The target is a rhodanese-like domain-containing protein from Bacteroidota: MIKTMLILLGVITTMYLGYLAYRFVNLDSALATKIAKGGIILDVRTVKEYNTGHIKGSINISMGTIRDRYIELDPEKTYITTCSHGLRSVKVQKILKELGFKHVYNGGAWVDLEKIVNQQDNSK

The starting binder is a nanobody (VHH) of 124 residues: DVQLVESGGGLVQPGGSLRLSCAASGRPFSDYNAGWFRQAPGKEREFIGAINWDGSKTYYAVSEKGRFTISRDNSKNTLYLQMNSLRPEDTAVYYCAASRRYRYYDTEPPQVYWGQGTLVTVSS

The site spans two partly helical stretches of the target. One runs from T65 to P75 and mixes charged residues (R67, D68, R69, E72) with aromatic Y70 and aliphatic I71 and L73. The other comprises K97, E98, L99, G100 and F101. Numbering is sequential along each chain and follows no antibody scheme.

All structures, and all verdicts on whether an edit helps or harms binding, are computed rather than measured. Each variant is made from, and compared with, the best design so far, called the template.

## Variant 1: N33D

When N33D is modeled in the binder's CDR1, the complex is predicted to be destabilized. The edit replaces a neutral amide with a carboxylate of similar size. Neither design can be placed reliably on the target, so contacts offer no explanation, and the starting sequence remains the template.

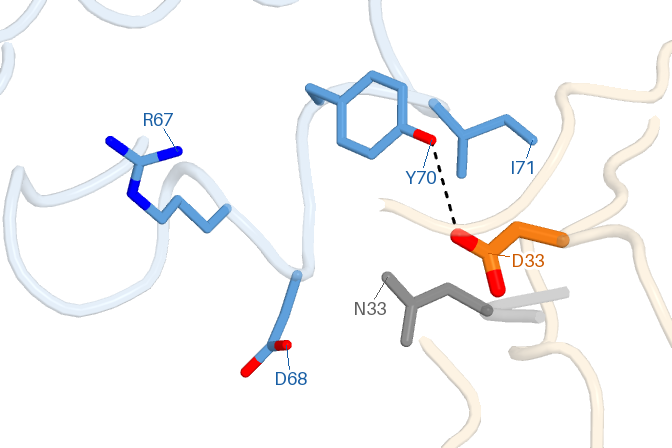
N33D is shown with the old side chain in gray, the new one in orange, and target R67, D68, Y70 and I71 in blue. Dashes in these pictures mark polar contacts in a single prediction; the discussion ignores those that don't recur across predictions.

## Variant 2: Y102Q

The sequence containing Y102Q is predicted to bind more loosely. An aromatic ring in CDR3 gives way to a flexible amide, but the binder's placement is again too uncertain to say what is lost. The edit is dropped.

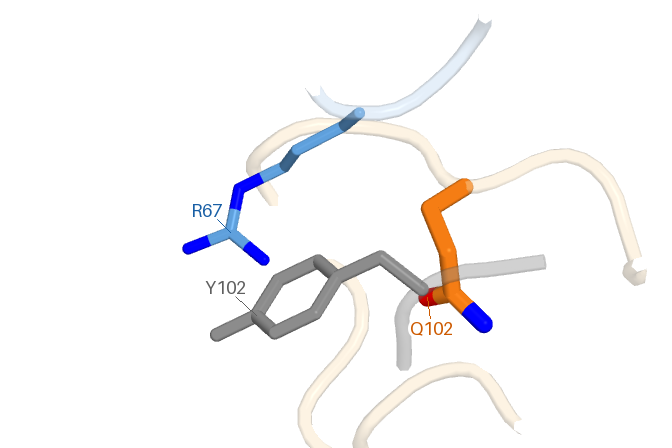
Y102Q is shown with target R67.

## Variant 3: K57R and V112R

Together, K57R and V112R render the binder stickier in the model, and it now takes up a well-defined position. In CDR2, R57 forms a salt bridge with target D68. In CDR3, R112 hydrogen-bonds to the backbone of target Y70, I71 and L73 and rests against I71 and P75.

Arginine's guanidinium group can pair with a carboxylate or donate to several backbone carbonyls, so both edits plausibly suit their surroundings. Their contributions cannot be separated here, and both enter the template.

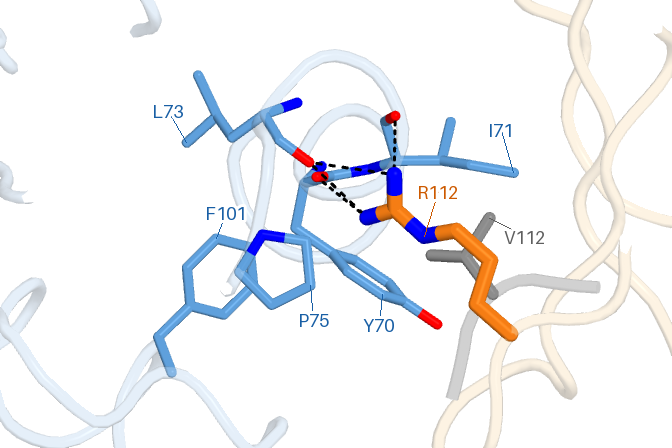
V112R is shown with target Y70, I71, L73, P75 and F101.

## Variant 4: N33S and R100K

The variant with N33S and R100K is expected to engage the target less strongly than the template does. Binder N33 grazes target R67, D68, Y70 and I71, whereas the shorter serine grazes only I71. Position 100, in CDR3, keeps its hydrogen bond to target Y70, made through the binder's backbone. These small differences do not identify the cause, and neither edit is kept.

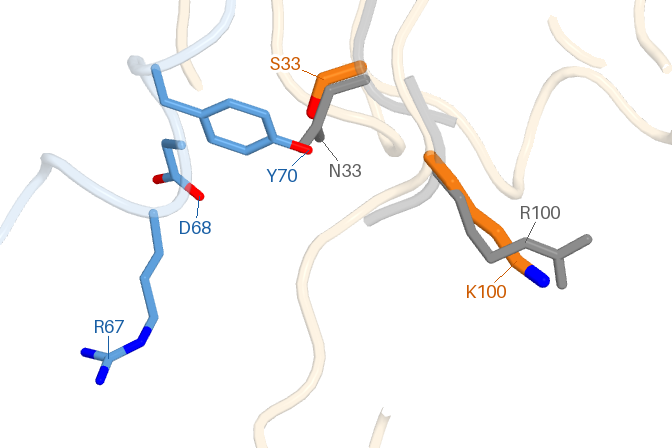
N33S and R100K are shown with target R67, D68 and Y70.

## Variant 5: A34F and G35I

Modeling A34F and G35I in CDR1 gives a less stable complex. Both original residues lie at the edge of contact with target I71. F34 finds no lasting partner, while I35 presses against I71, as binder N33 and A50 now do.

Meanwhile, binder S99 and R100 lose their hydrogen bonds to target Y70, and S99 its packing there. The added bulk may improve the fit around I71 at the expense of Y70. The template stands.

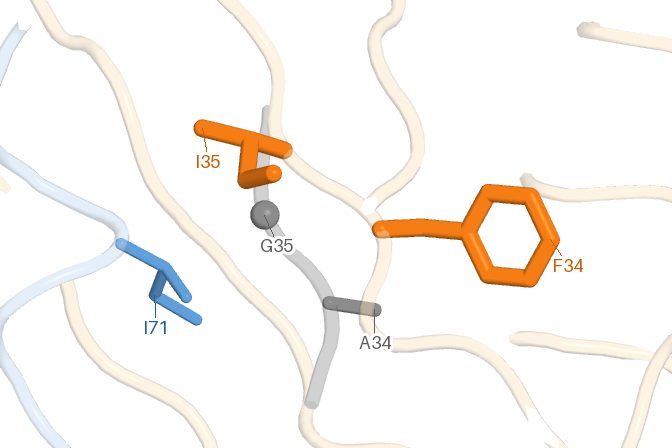
A34F and G35I are shown with target I71.

## Variant 6: A50V

The sequence containing A50V is predicted to bind more tightly. Alanine at this CDR2 position scarcely reaches target I71, whereas valine sits against both I71 and R69. A modestly larger nonpolar side chain seems to fill available space, outweighing the loss of contact between binder P110 and target Y70. A50V joins K57R and V112R in the template.

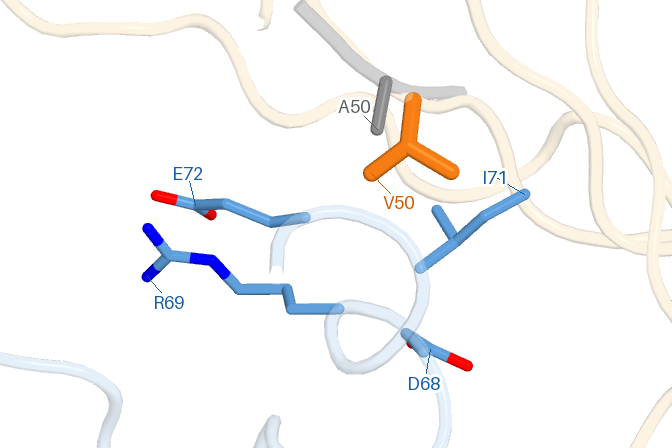
A50V is shown with target D68, R69, I71 and E72.

## Variant 7: R112K

R112K renders the binder far less sticky in the model. Lysine still lies against target I71 and bonds to the backbone of I71 and L73, but not to that of Y70. Binder S99 gains contact with target I71.

The contact changes are modest for so large a drop. Positive charge alone appears insufficient, perhaps because arginine's broad, flat head fits this backbone better than lysine's compact amine. R112 stays.

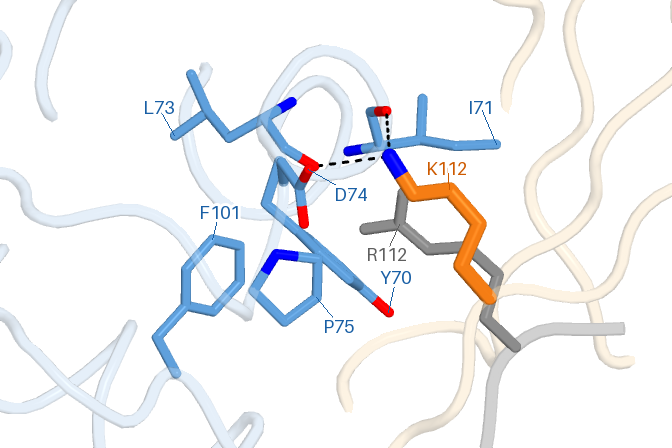
R112K is shown with target Y70, I71, L73, D74, P75 and F101.

## Variant 8: N33R

The N33R variant is predicted to engage the target much less strongly than the template does. Binder N33 hydrogen-bonds to the backbone of target R67 in this template, but with arginine no dependable arrangement emerges. A long cationic side chain may be crowded here, or repelled by target R67. The edit is discarded.

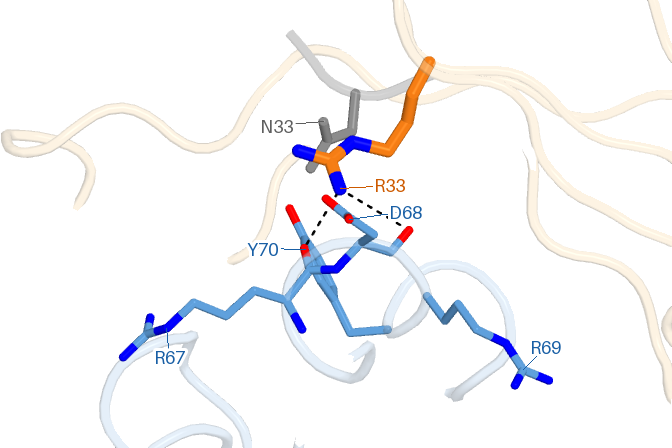
N33R is shown with target R67, D68, R69 and Y70.

## Variant 9: V50Y and R112L

When V50Y and R112L are modeled, the predicted complex is greatly destabilized, and its geometry becomes uncertain. Tyrosine may be too large for valine's place against target R69 and I71, and leucine's side chain cannot reproduce arginine's hydrogen bonds to the target backbone. Either edit could be responsible, and neither is kept.

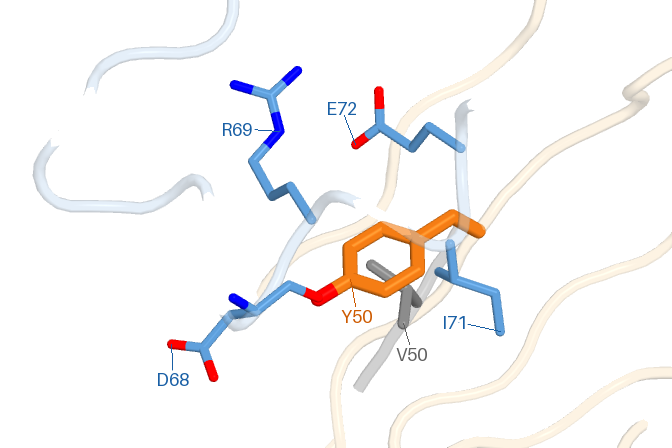
V50Y is shown with target D68, R69, I71 and E72.

## Variant 10: Y59H

The sequence containing Y59H is computed to bind far more loosely. In CDR2, Y59 lies across target T65, D68 and R69 and hydrogen-bonds to D68. Histidine packs and bonds only with R69, and a new contact between binder F37 and target E72 does not compensate. The larger ring probably matters because it covers more of this surface. Y59 is retained.

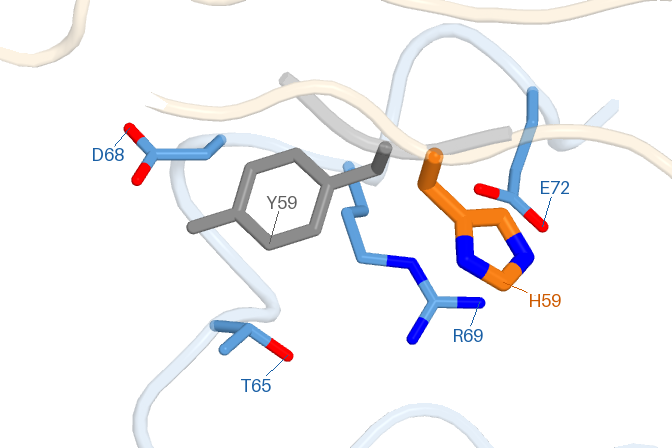
Y59H is shown with target T65, D68, R69 and E72.

## Variant 11: R57L

R57L makes the binder less sticky in the prediction. Uncharged leucine gives up the salt bridge to target D68 and only brushes that residue. Binder Y59 also loses its hydrogen bond and packing with D68, which suggests that R57 both supplies a complementary charge and helps seat its neighbor. The template is unchanged.

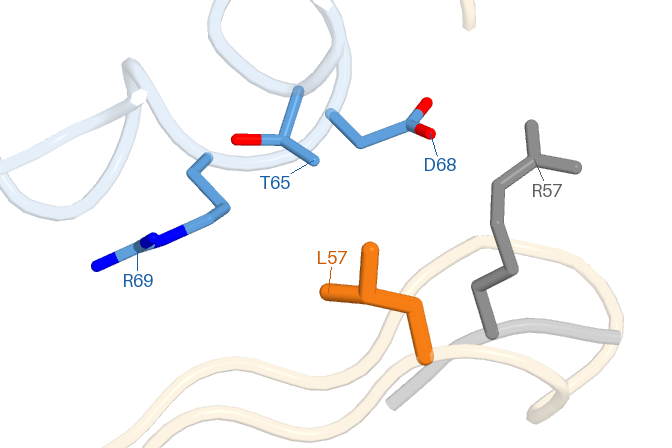
R57L is shown with target T65, D68 and R69.

## Variant 12: N33D

The N33D variant is predicted to engage the target more strongly than the template does. Where asparagine bonds to the backbone of target R67, aspartate hydrogen-bonds to Y70 and nestles against Y70 and I71. Framework residue F37 also meets target I71. The price is the loss of hydrogen bonds from binder Y59 to target D68, and from binder S99 and R100 to target Y70.

N33D enters the template, although the same edit is unfavorable in the starting sequence. Aspartate may be useful only once the intervening edits have positioned the binder near target Y70.

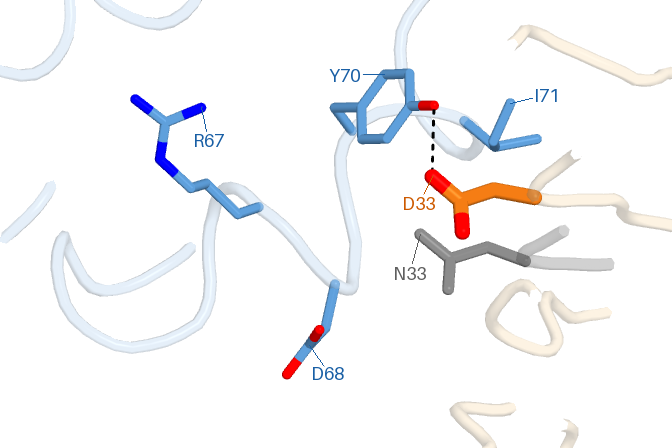
N33D is shown with target R67, D68, Y70 and I71.

## Variant 13: D33N and R57K

With D33N and R57K, the modeled complex is destabilized. Both edits restore starting residues. N33 loses aspartate's hold on target Y70 and only skims I71, while K57, despite its charge, makes no salt bridge to target D68.

Binder F37 and R112 also lose packing with target I71 and P75, respectively. New contacts from binder S99 to target Y70 and from binder P109 to target L99 fail to compensate. The loss cannot be divided between the edits, and both are rejected.

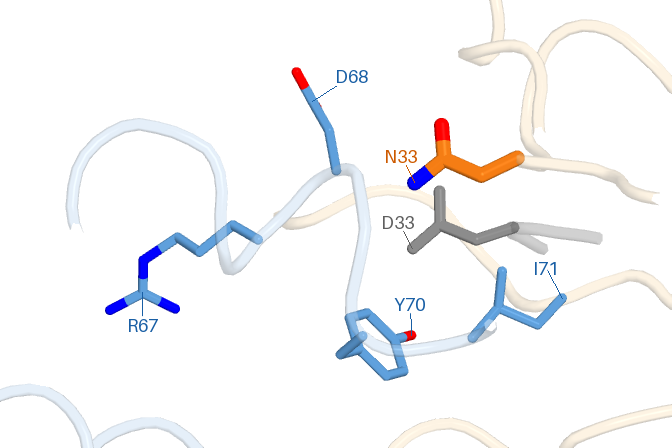
D33N is shown with target R67, D68, Y70 and I71.

## Variant 14: Y102R

The sequence containing Y102R is expected to bind more loosely. Binder Y102 leans on target R67 and E98, whereas arginine makes only glancing contact with E98 and L99 and forms no salt bridge. Since glutamine also fares worse here, the ring's packing surface seems more useful than a flexible polar group. Y102 stays.

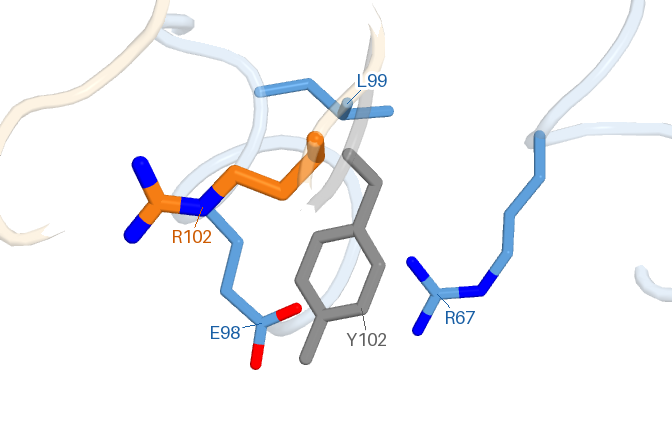
Y102R is shown with target R67, E98 and L99.

## Variant 15: P109N

P109N leaves the binder much less sticky in the model. This CDR3 proline only brushes target K97, E98 and G100. Asparagine makes no persistent contact, while binder S99 gains packing with target I71. The contacts do not explain so large an effect, though proline's restricted backbone may help shape the loop. The edit is dropped.

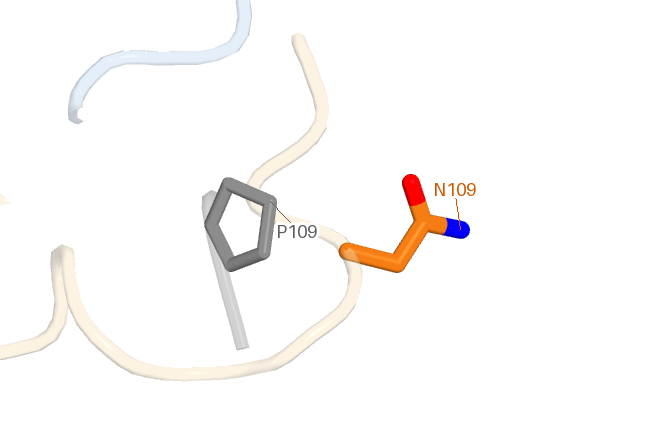
P109N is shown with the old binder laid onto the new pose, and no target residue is near enough to be drawn.

## Variant 16: Y102R and R112Q

The variant with Y102R and R112Q is predicted to engage the target far less strongly than the template does, and it cannot be placed with confidence. Y102R alone causes a milder decline, so R112Q probably adds to the damage. Shorter, neutral glutamine may be unable to bond to the backbone of target I71 and L73 while also reaching P75. Neither edit is kept.

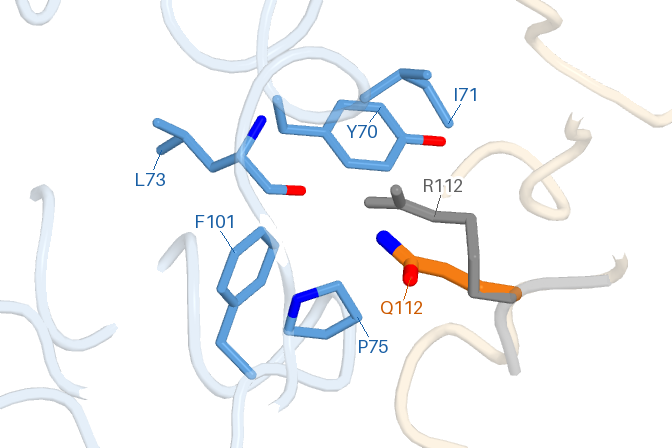
R112Q is shown with target Y70, I71, L73, P75 and F101, with the variant laid onto the earlier design's pose.

## Variant 17: R57Q and P110S

When R57Q and P110S are modeled, predicted stability falls sharply. Q57 still rests against target D68 but cannot form the salt bridge. In CDR3, S110 keeps proline's contact with target L99 and adds a backbone-to-backbone hydrogen bond with E98. Lost charge pairing, greater loop flexibility or both may outweigh that new bond. The template stands.

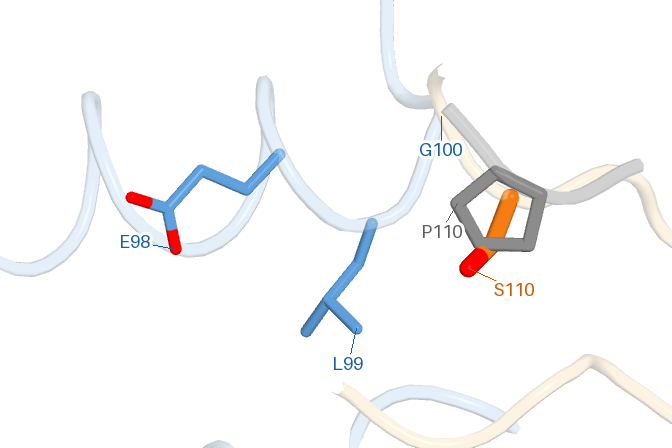
P110S is shown with target E98, L99 and G100.

## Variant 18: S99Q and R112Q

The sequence containing S99Q and R112Q is predicted to bind far more loosely, with no trustworthy placement. In the template, binder S99 sits against target Y70, where glutamine might be too bulky, and R112 grips the target backbone. The result fits a need for arginine at 112, although it does not isolate either edit. Both are discarded.

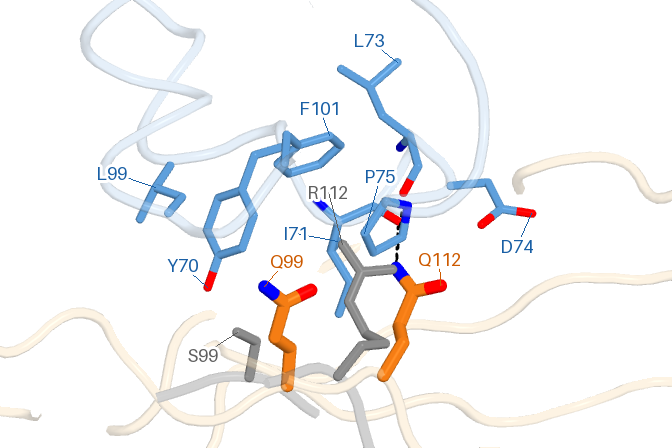
S99Q and R112Q are shown with target Y70, I71, L73, D74, P75, L99 and F101.

## What the target wants

The best design overall is variant 12, which carries N33D, A50V, K57R and V112R: DVQLVESGGGLVQPGGSLRLSCAASGRPFSDYDAGWFRQAPGKEREFIGVINWDGSRTYYAVSEKGRFTISRDNSKNTLYLQMNSLRPEDTAVYYCAASRRYRYYDTEPPQRYWGQGTLVTVSS

It is predicted to bind far better than the starting nanobody, and its interface is modeled with confidence.

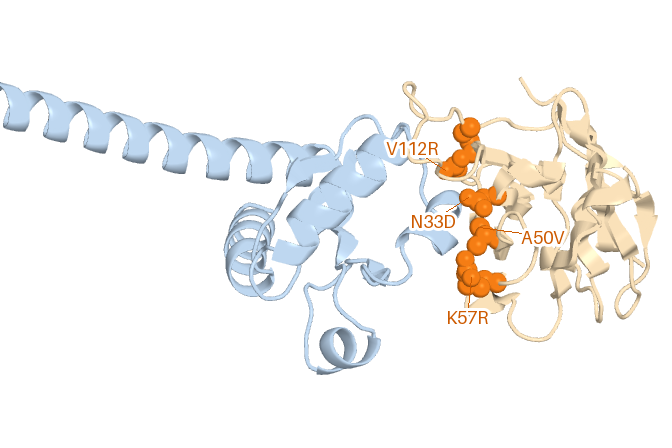
The whole final complex is shown with the target in pale blue, the binder in pale orange, and the side chains that differ from the start as orange spheres.

The predictions favor a binder that surrounds target Y70 and I71. Arginine at binder position 112 bonds to the backbone of target I71 and L73 and lies against I71 and P75. Compact, nonpolar valine at 50 also meets target I71, and aspartate at 33 bonds to target Y70, though its benefit appears only with the other retained edits present. Binder F37, F47 and S99 complete this patch against target I71, E72 and Y70, respectively.

On one flank, the models favor arginine at 57 to pair with target D68, and tyrosine at 59 to cover target T65, D68 and R69. On the other, they favor tyrosine at 102 against target R67 and E98, and proline at 109, possibly for loop shape. Binder P110 contacts target L99, but its individual importance is untested.

The predictions argue against replacing the interface arginines, even with lysine at 112, against giving up the tyrosine rings or P109, and against arginine at 33. Added bulk at 34 and 35 and a large ring at 50 also look unpromising, though that evidence comes only from paired edits.